# Designing a nanobody against a DUF2249 protein

The target is a bacterial DUF2249 domain-containing protein.

Target sequence: MTLAEIVVDGRGLEHPEPLERVLAALDELQPGQQLRFLIHRQPYPLYDILHRHHYRYKVTEVTDGNFEILISPP

Starting nanobody, numbered sequentially like the target: EVQLVESGGGLVQPGRSLTLSCAASGSVSSINAMGWYRQAPGKQRELVAAIQRFRYAIADSVKGRFTISRDNAKNSIYLQMNSLRPEDTALYYCARLSPSFSSADYWGQGTQVTVSS

Here is the predicted structure of the unmutated complex.
């Protein structure tokens, strides 16, 4: 019995705190889980890291300029 | 050793809200994963919500209605339960979890939540 989606809320935080939090959570992400990252702007540095480490991700822009990045382990 | 004490359960009408509290003591700190399980009569215990540091998870069956939070100063976690339904009736347990949120090694005694007219 496991929960499939882990959430990290980085909204309202100053750089570099949101990036540090999501990266720490990715280190704990297990096969079969996804991580949903909530952020108030495009986290371009994160995308480079996700690509380099072969994570799959989907970006959704929500109303008011917030983004949700759904990240799956390689 | 770990002691987990739940409180806040009760009898409420459908559509109302409750907040459950779990006070932790012993070998539990802010870096440990903690969560809420529930067990309805005749059903298996299920994980409802879990939290560790800046990450959390909520079961699909209660997403949008339940929220988990943590107060590190009080060494406590909370489950805010909104828009309660009869199917939420269960004994709710606080637990310490593995970092993957996949297993628990310590349990509280539980607090009963009953949702009925």

All structures and outcomes here are computed rather than measured, and real binding may differ.

## CDR2 and the target's strand and helix

Problem: The binder's Phe54, in CDR2, rests against Arg21 on a target helix. True or false: F54D costs the binder some predicted binding.

Solution: True, predicted binding falls. Asp54 still touches Arg21 and adds a salt bridge to it, but this apparently fails to replace an aromatic ring lying against the arginine. The starting sequence remains the working design.

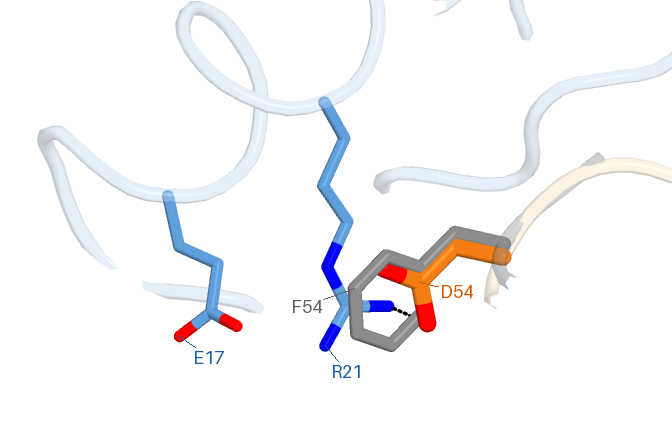
F54D near target Glu17 and Arg21, with the old side chain gray, the new one orange and target residues blue. Throughout, dashed lines are the polar contacts of just the one model drawn; the discussion ignores those that don't recur across predictions.

Problem: The binder's Tyr56 lies against Val7 on a target strand, and their backbones share a hydrogen bond. Does the Y56L mutant gain or lose predicted affinity?

Solution: It loses a great deal of predicted affinity and is dropped. The model finds no reliable placement for it. Leucine has the same backbone groups, so the loss probably traces to the missing tyrosine side chain.

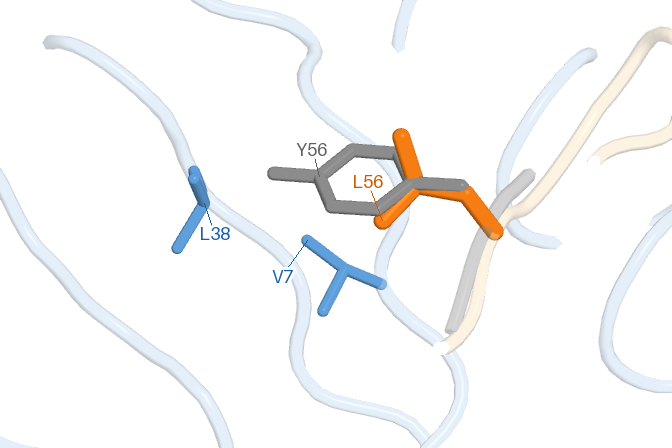
Y56L laid onto the earlier design's pose, with target Val7 and Leu38.

Problem: With Y56M at that same contact with target Val7, would the binder be expected to hold on more firmly?

Solution: No, the predicted hold is far weaker, and Tyr56 stays. The binding arrangement is again uncertain, suggesting that a flexible hydrophobic chain cannot stand in for the ring.

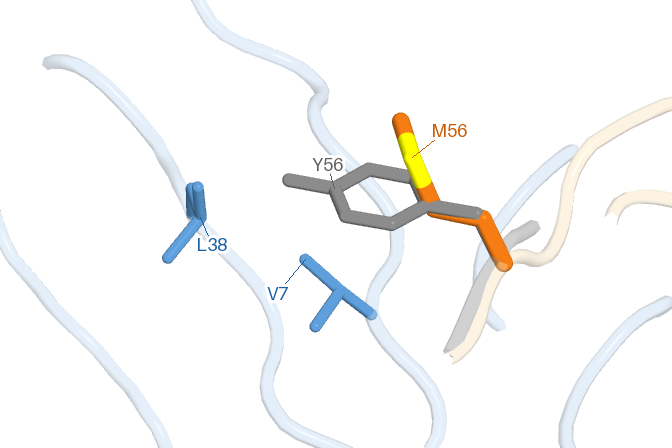
Y56M overlaid on the earlier pose, beside target Val7 and Leu38.

Problem: The binder's Ala50, in CDR2, makes no consistent contact with the target. Does A50N reduce predicted affinity?

Solution: Yes, predicted affinity drops sharply, so Ala50 is kept. No dependable complex emerges. Contacts do not explain this, though a larger, polar residue might disturb the nanobody's own packing.

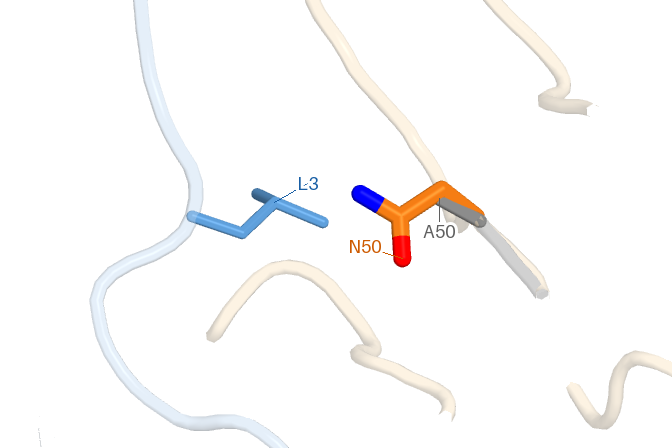
A50N placed on the earlier pose, with target Leu3.

Problem: The binder's Ala57, also in CDR2, sits against Leu3 in a target loop. True or false: A57V weakens predicted binding.

Solution: True, much of the predicted binding is lost, and the mutant is discarded. Its position on the target is unresolved. Valine's two extra methyl groups may need more room than the site offers.

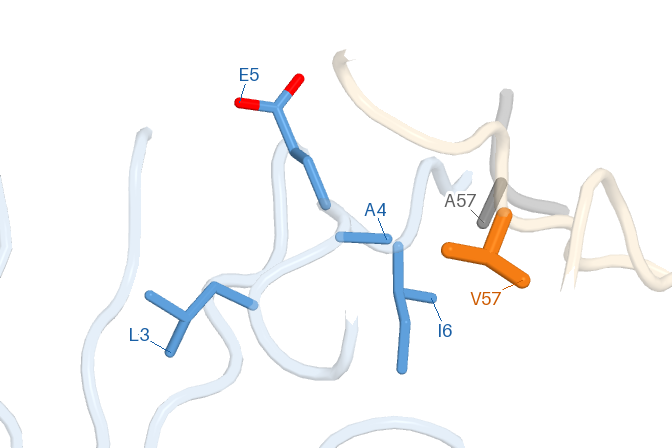
A57V with target Leu3, Ala4, Glu5 and Ile6.

Problem: F54E replaces the binder's ring against target Arg21 with glutamate. Is predicted affinity gained or lost?

Solution: Predicted affinity is lost, by a wide margin, and Phe54 remains. The model cannot place this mutant with confidence. As with aspartate, a complementary charge seems a poor trade for the ring.

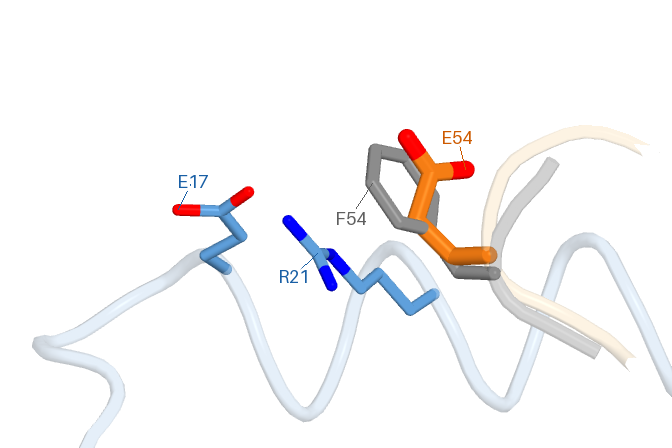
F54E beside target Glu17 and Arg21.

Problem: If F54S put a small, neutral residue at the contact with target Arg21, would the modelled grip be firmer?

Solution: No, the modelled grip is much looser, and serine is rejected. No clear binding mode appears. Since a neutral replacement also suffers, the likely common cause is loss of phenylalanine's broad surface.

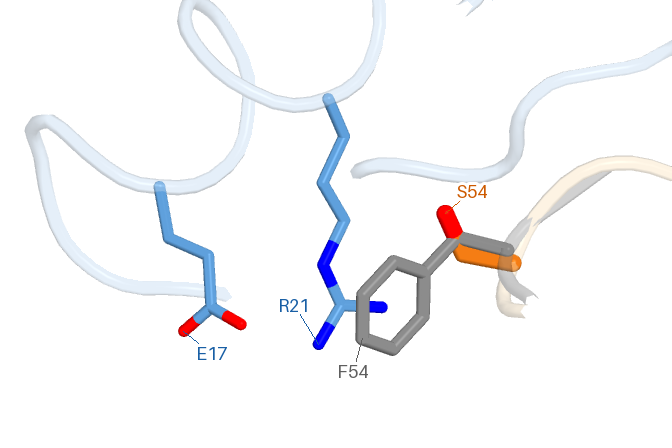
F54S beside target Glu17 and Arg21.

## CDR3, CDR2 and the target's helical residues

Problem: The binder's Pro99, in CDR3, only grazes Glu28 on a target helix. Does P99R reduce predicted affinity?

Solution: No, predicted affinity rises greatly, and P99R enters the working design. Arg99 forms a salt bridge with Glu28. Its long, positive side chain probably helps by reaching a carboxylate that proline cannot pair with.

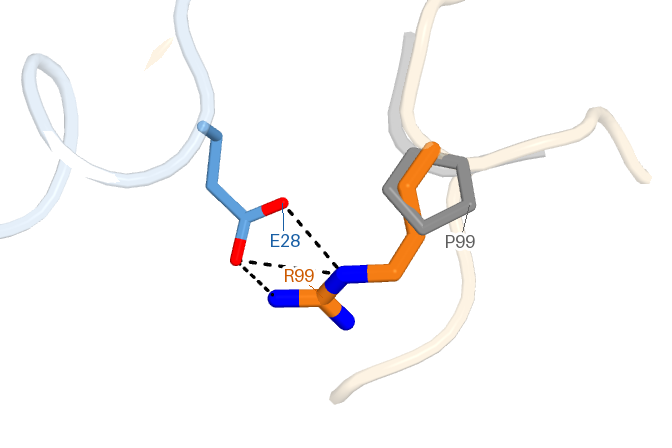
P99R with target Glu28.

Problem: With Arg99 in place, the binder's Phe54 still leans on target Arg21. True or false: F54E costs this working design predicted binding.

Solution: True, the predicted loss is large, so Phe54 is retained. This time the complex is interpretable, and Glu54 both touches Arg21 and forms a salt bridge with it. A new salt bridge, it seems, must be weighed against the packing it replaces.

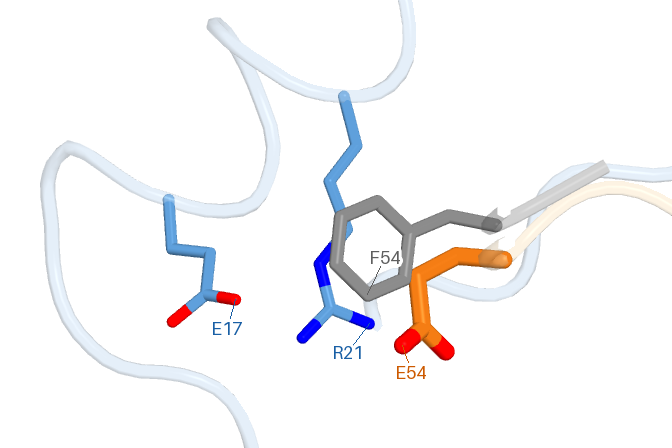
F54E in the Arg99 design, with target Glu17 and Arg21.

## Along CDR2

Problem: The binder's Arg53 has no lasting contact with the target. Does the R53K mutant gain or lose predicted affinity?

Solution: Neither; predicted affinity is about the same, and the working design keeps Arg53. Lys53 also finds no steady partner. Preserving the charge at a position outside the contact surface probably changes little.

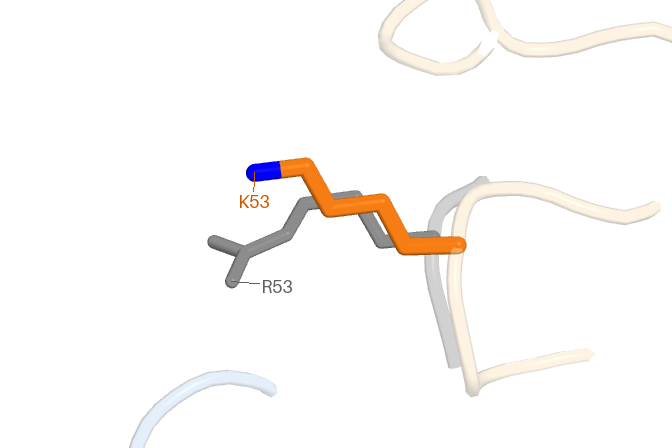
R53K, with no target residue near enough to draw.

Problem: The binder's Ala57 meets target Leu3. Would A57H give a firmer predicted hold?

Solution: No, the predicted hold is far weaker, and histidine is set aside. There is no trustworthy pose to inspect, but its ring plausibly crowds the site, as valine may.

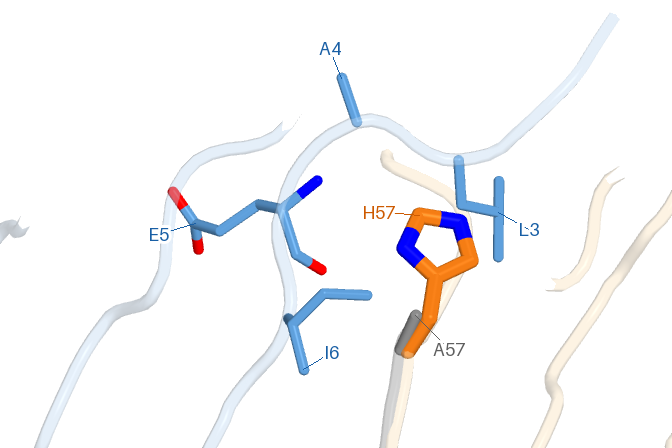
A57H laid onto the earlier pose, with target Leu3 through Ile6.

Problem: The binder's Arg55 contacts Ile6 on the target's strand, along with its helical residues Ala25 and Glu28. Does R55V lower predicted affinity?

Solution: Yes, predicted affinity falls steeply, and the substitution is not kept. The binder's placement becomes doubtful. Short, branched valine may be unable to span the strand and helix as arginine does.

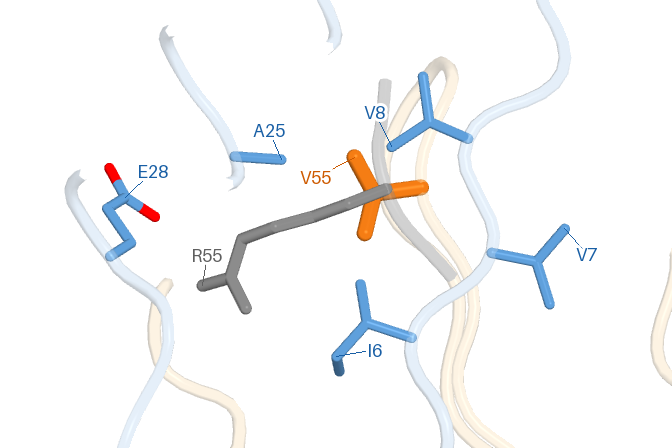
R55V among target Ile6, Val7, Val8, Ala25 and Glu28.

Problem: A57L enlarges the binder's hydrophobic side chain against target Leu3. True or false: this sacrifices predicted binding.

Solution: True, predicted binding suffers heavily, so Ala57 stays. The model settles on no convincing complex. A hydrophobic neighbor might seem to invite leucine, but space appears to matter more.

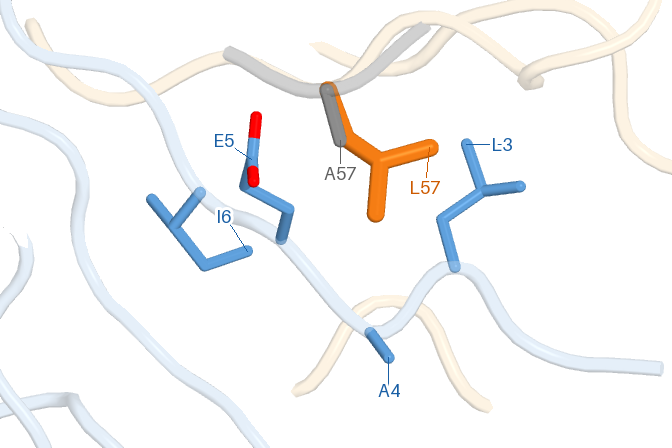
A57L overlaid on the earlier pose, with target Leu3 through Ile6.

## Around target Glu28 and Leu3

Problem: The binder's Arg99 makes a salt bridge with target Glu28. Does R99Q raise or lower predicted affinity?

Solution: It lowers predicted affinity, and Arg99 is retained. Gln99 only brushes Glu28, much as proline does. Glutamine is polar but neutral and shorter than arginine, which supports the idea that charge and reach provide the benefit.

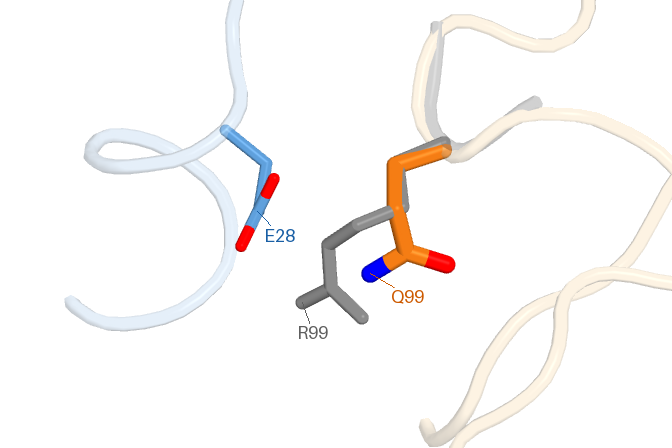
R99Q with target Glu28.

Problem: The binder's Ile58, in CDR2, has only marginal contact with target Leu3. With I58E, would the binder be expected to grip more tightly?

Solution: No, it is expected to grip far less tightly, and Ile58 remains. The mutant cannot be reliably positioned. So faint a contact hardly explains the loss; isoleucine may instead support the shape of CDR2.

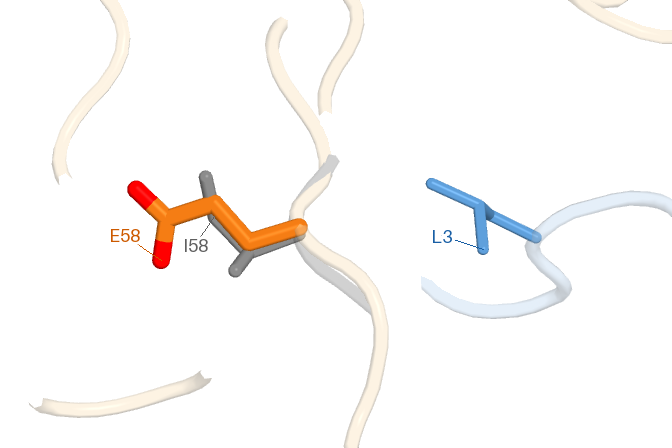
I58E placed on the earlier pose, with target Leu3.

Problem: A57E puts a charge where the binder's alanine touches target Leu3. Does it reduce predicted affinity?

Solution: Yes, predicted affinity decreases greatly, leaving the working design unchanged. No well-defined pose results. Burying a charge could add a penalty, but what glutamate shares with valine, histidine and leucine is being larger than alanine.

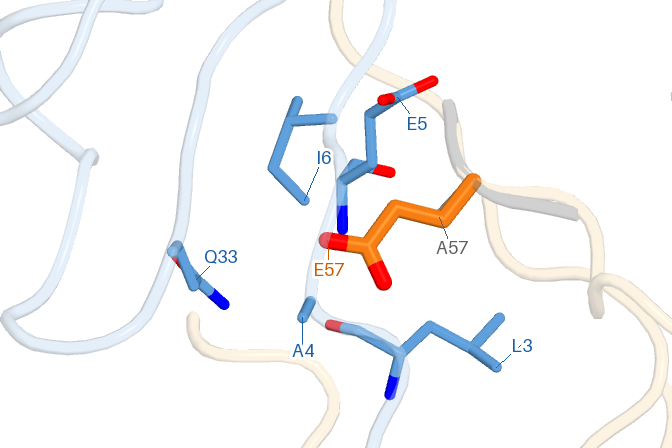
A57E laid onto the earlier pose, with target Leu3 through Ile6 and Gln33.

## The target strand from Ile6 to Val8

Problem: The binder's Arg55 lies across target Ile6, Ala25 and Glu28. True or false: R55F gives up some predicted binding.

Solution: False; predicted binding improves, and R55F joins P99R in the working design. Phe55 keeps those contacts and adds target Val8. A large ring probably suits this mostly hydrophobic patch while supplying the reach that valine lacks.

Elsewhere, the binder's Phe54 now touches target Ala24, and its Ala57 touches target Ile6. Its Ser100 trades a backbone hydrogen bond to target Gln33 for one to target Thr2. These adjustments may also contribute.

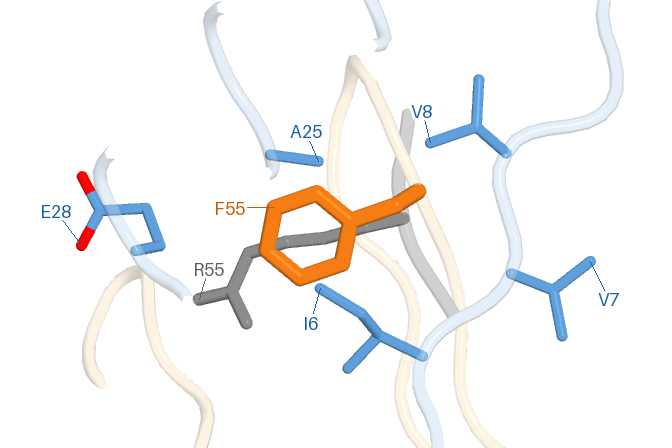
R55F among target Ile6, Val7, Val8, Ala25 and Glu28.

Problem: Next to Phe55, the binder's Tyr56 still rests on target Val7 and pairs with its backbone. Does the Y56V mutant gain or lose predicted affinity?

Solution: It loses much of its predicted affinity and is not adopted. The binder shifts, leaving Val56 without a stable target contact. The binder's framework residue Leu47 parts from target Leu3, and its Ala57 from target Leu3 and Ile6. Together with the leucine and methionine mutants, this suggests that tyrosine's side chain helps align CDR2 with the strand.

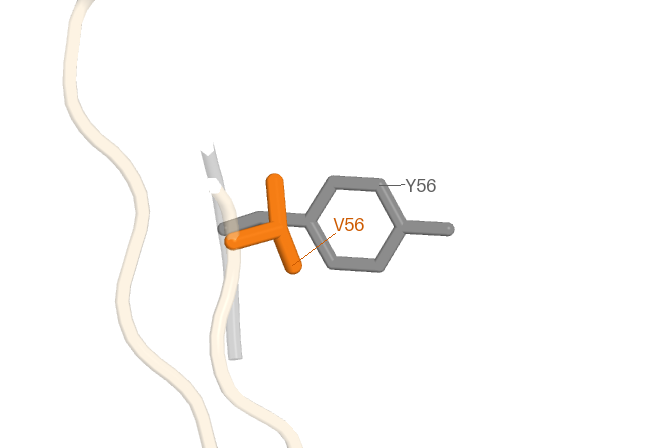
Y56V with the old binder laid onto the new pose and no target residue near enough to draw.

## The whole interface

The best design is R55F+P99R, predicted to bind far better than the starting nanobody, with a confidently modelled interface.

Final sequence: EVQLVESGGGLVQPGRSLTLSCAASGSVSSINAMGWYRQAPGKQRELVAAIQRFFYAIADSVKGRFTISRDNAKNSIYLQMNSLRPEDTALYYCARLSRSFSSADYWGQGTQVTVSS

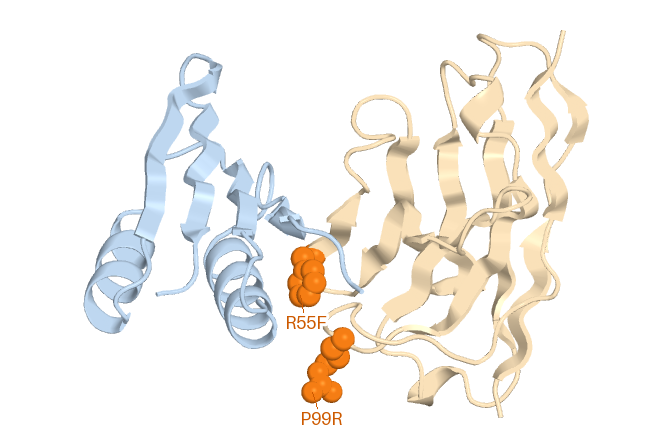
The final complex, with the target pale blue, the binder pale orange and the R55F+P99R side chains as orange spheres.

The predictions favor a run of aromatic residues in the binder's CDR2: Phe54 against target Arg21 and Ala24, Phe55 spanning target Ile6, Val8, Ala25 and Glu28, and Tyr56 paired with target Val7. Beside them they favor a small residue, Ala57, against target Leu3 and Ile6. In CDR3 they favor a long, positive side chain, Arg99, to pair with target Glu28.

Other modelled contacts are untested by substitution. The binder's Leu47 touches target Leu3, its Lys63 forms a salt bridge with target Glu5, and its Ser100 and Phe101 make backbone hydrogen bonds to target Thr2.

Within the binder, the predictions accept either arginine or lysine at 53, but disfavor asparagine at 50 and glutamate at 58, even though those positions make little or no target contact. They also argue against enlarging Ala57, shortening position 55 to valine, neutralizing Arg99, replacing Tyr56 with a nonaromatic hydrophobic residue, or giving up the ring at 54, even in exchange for a salt bridge.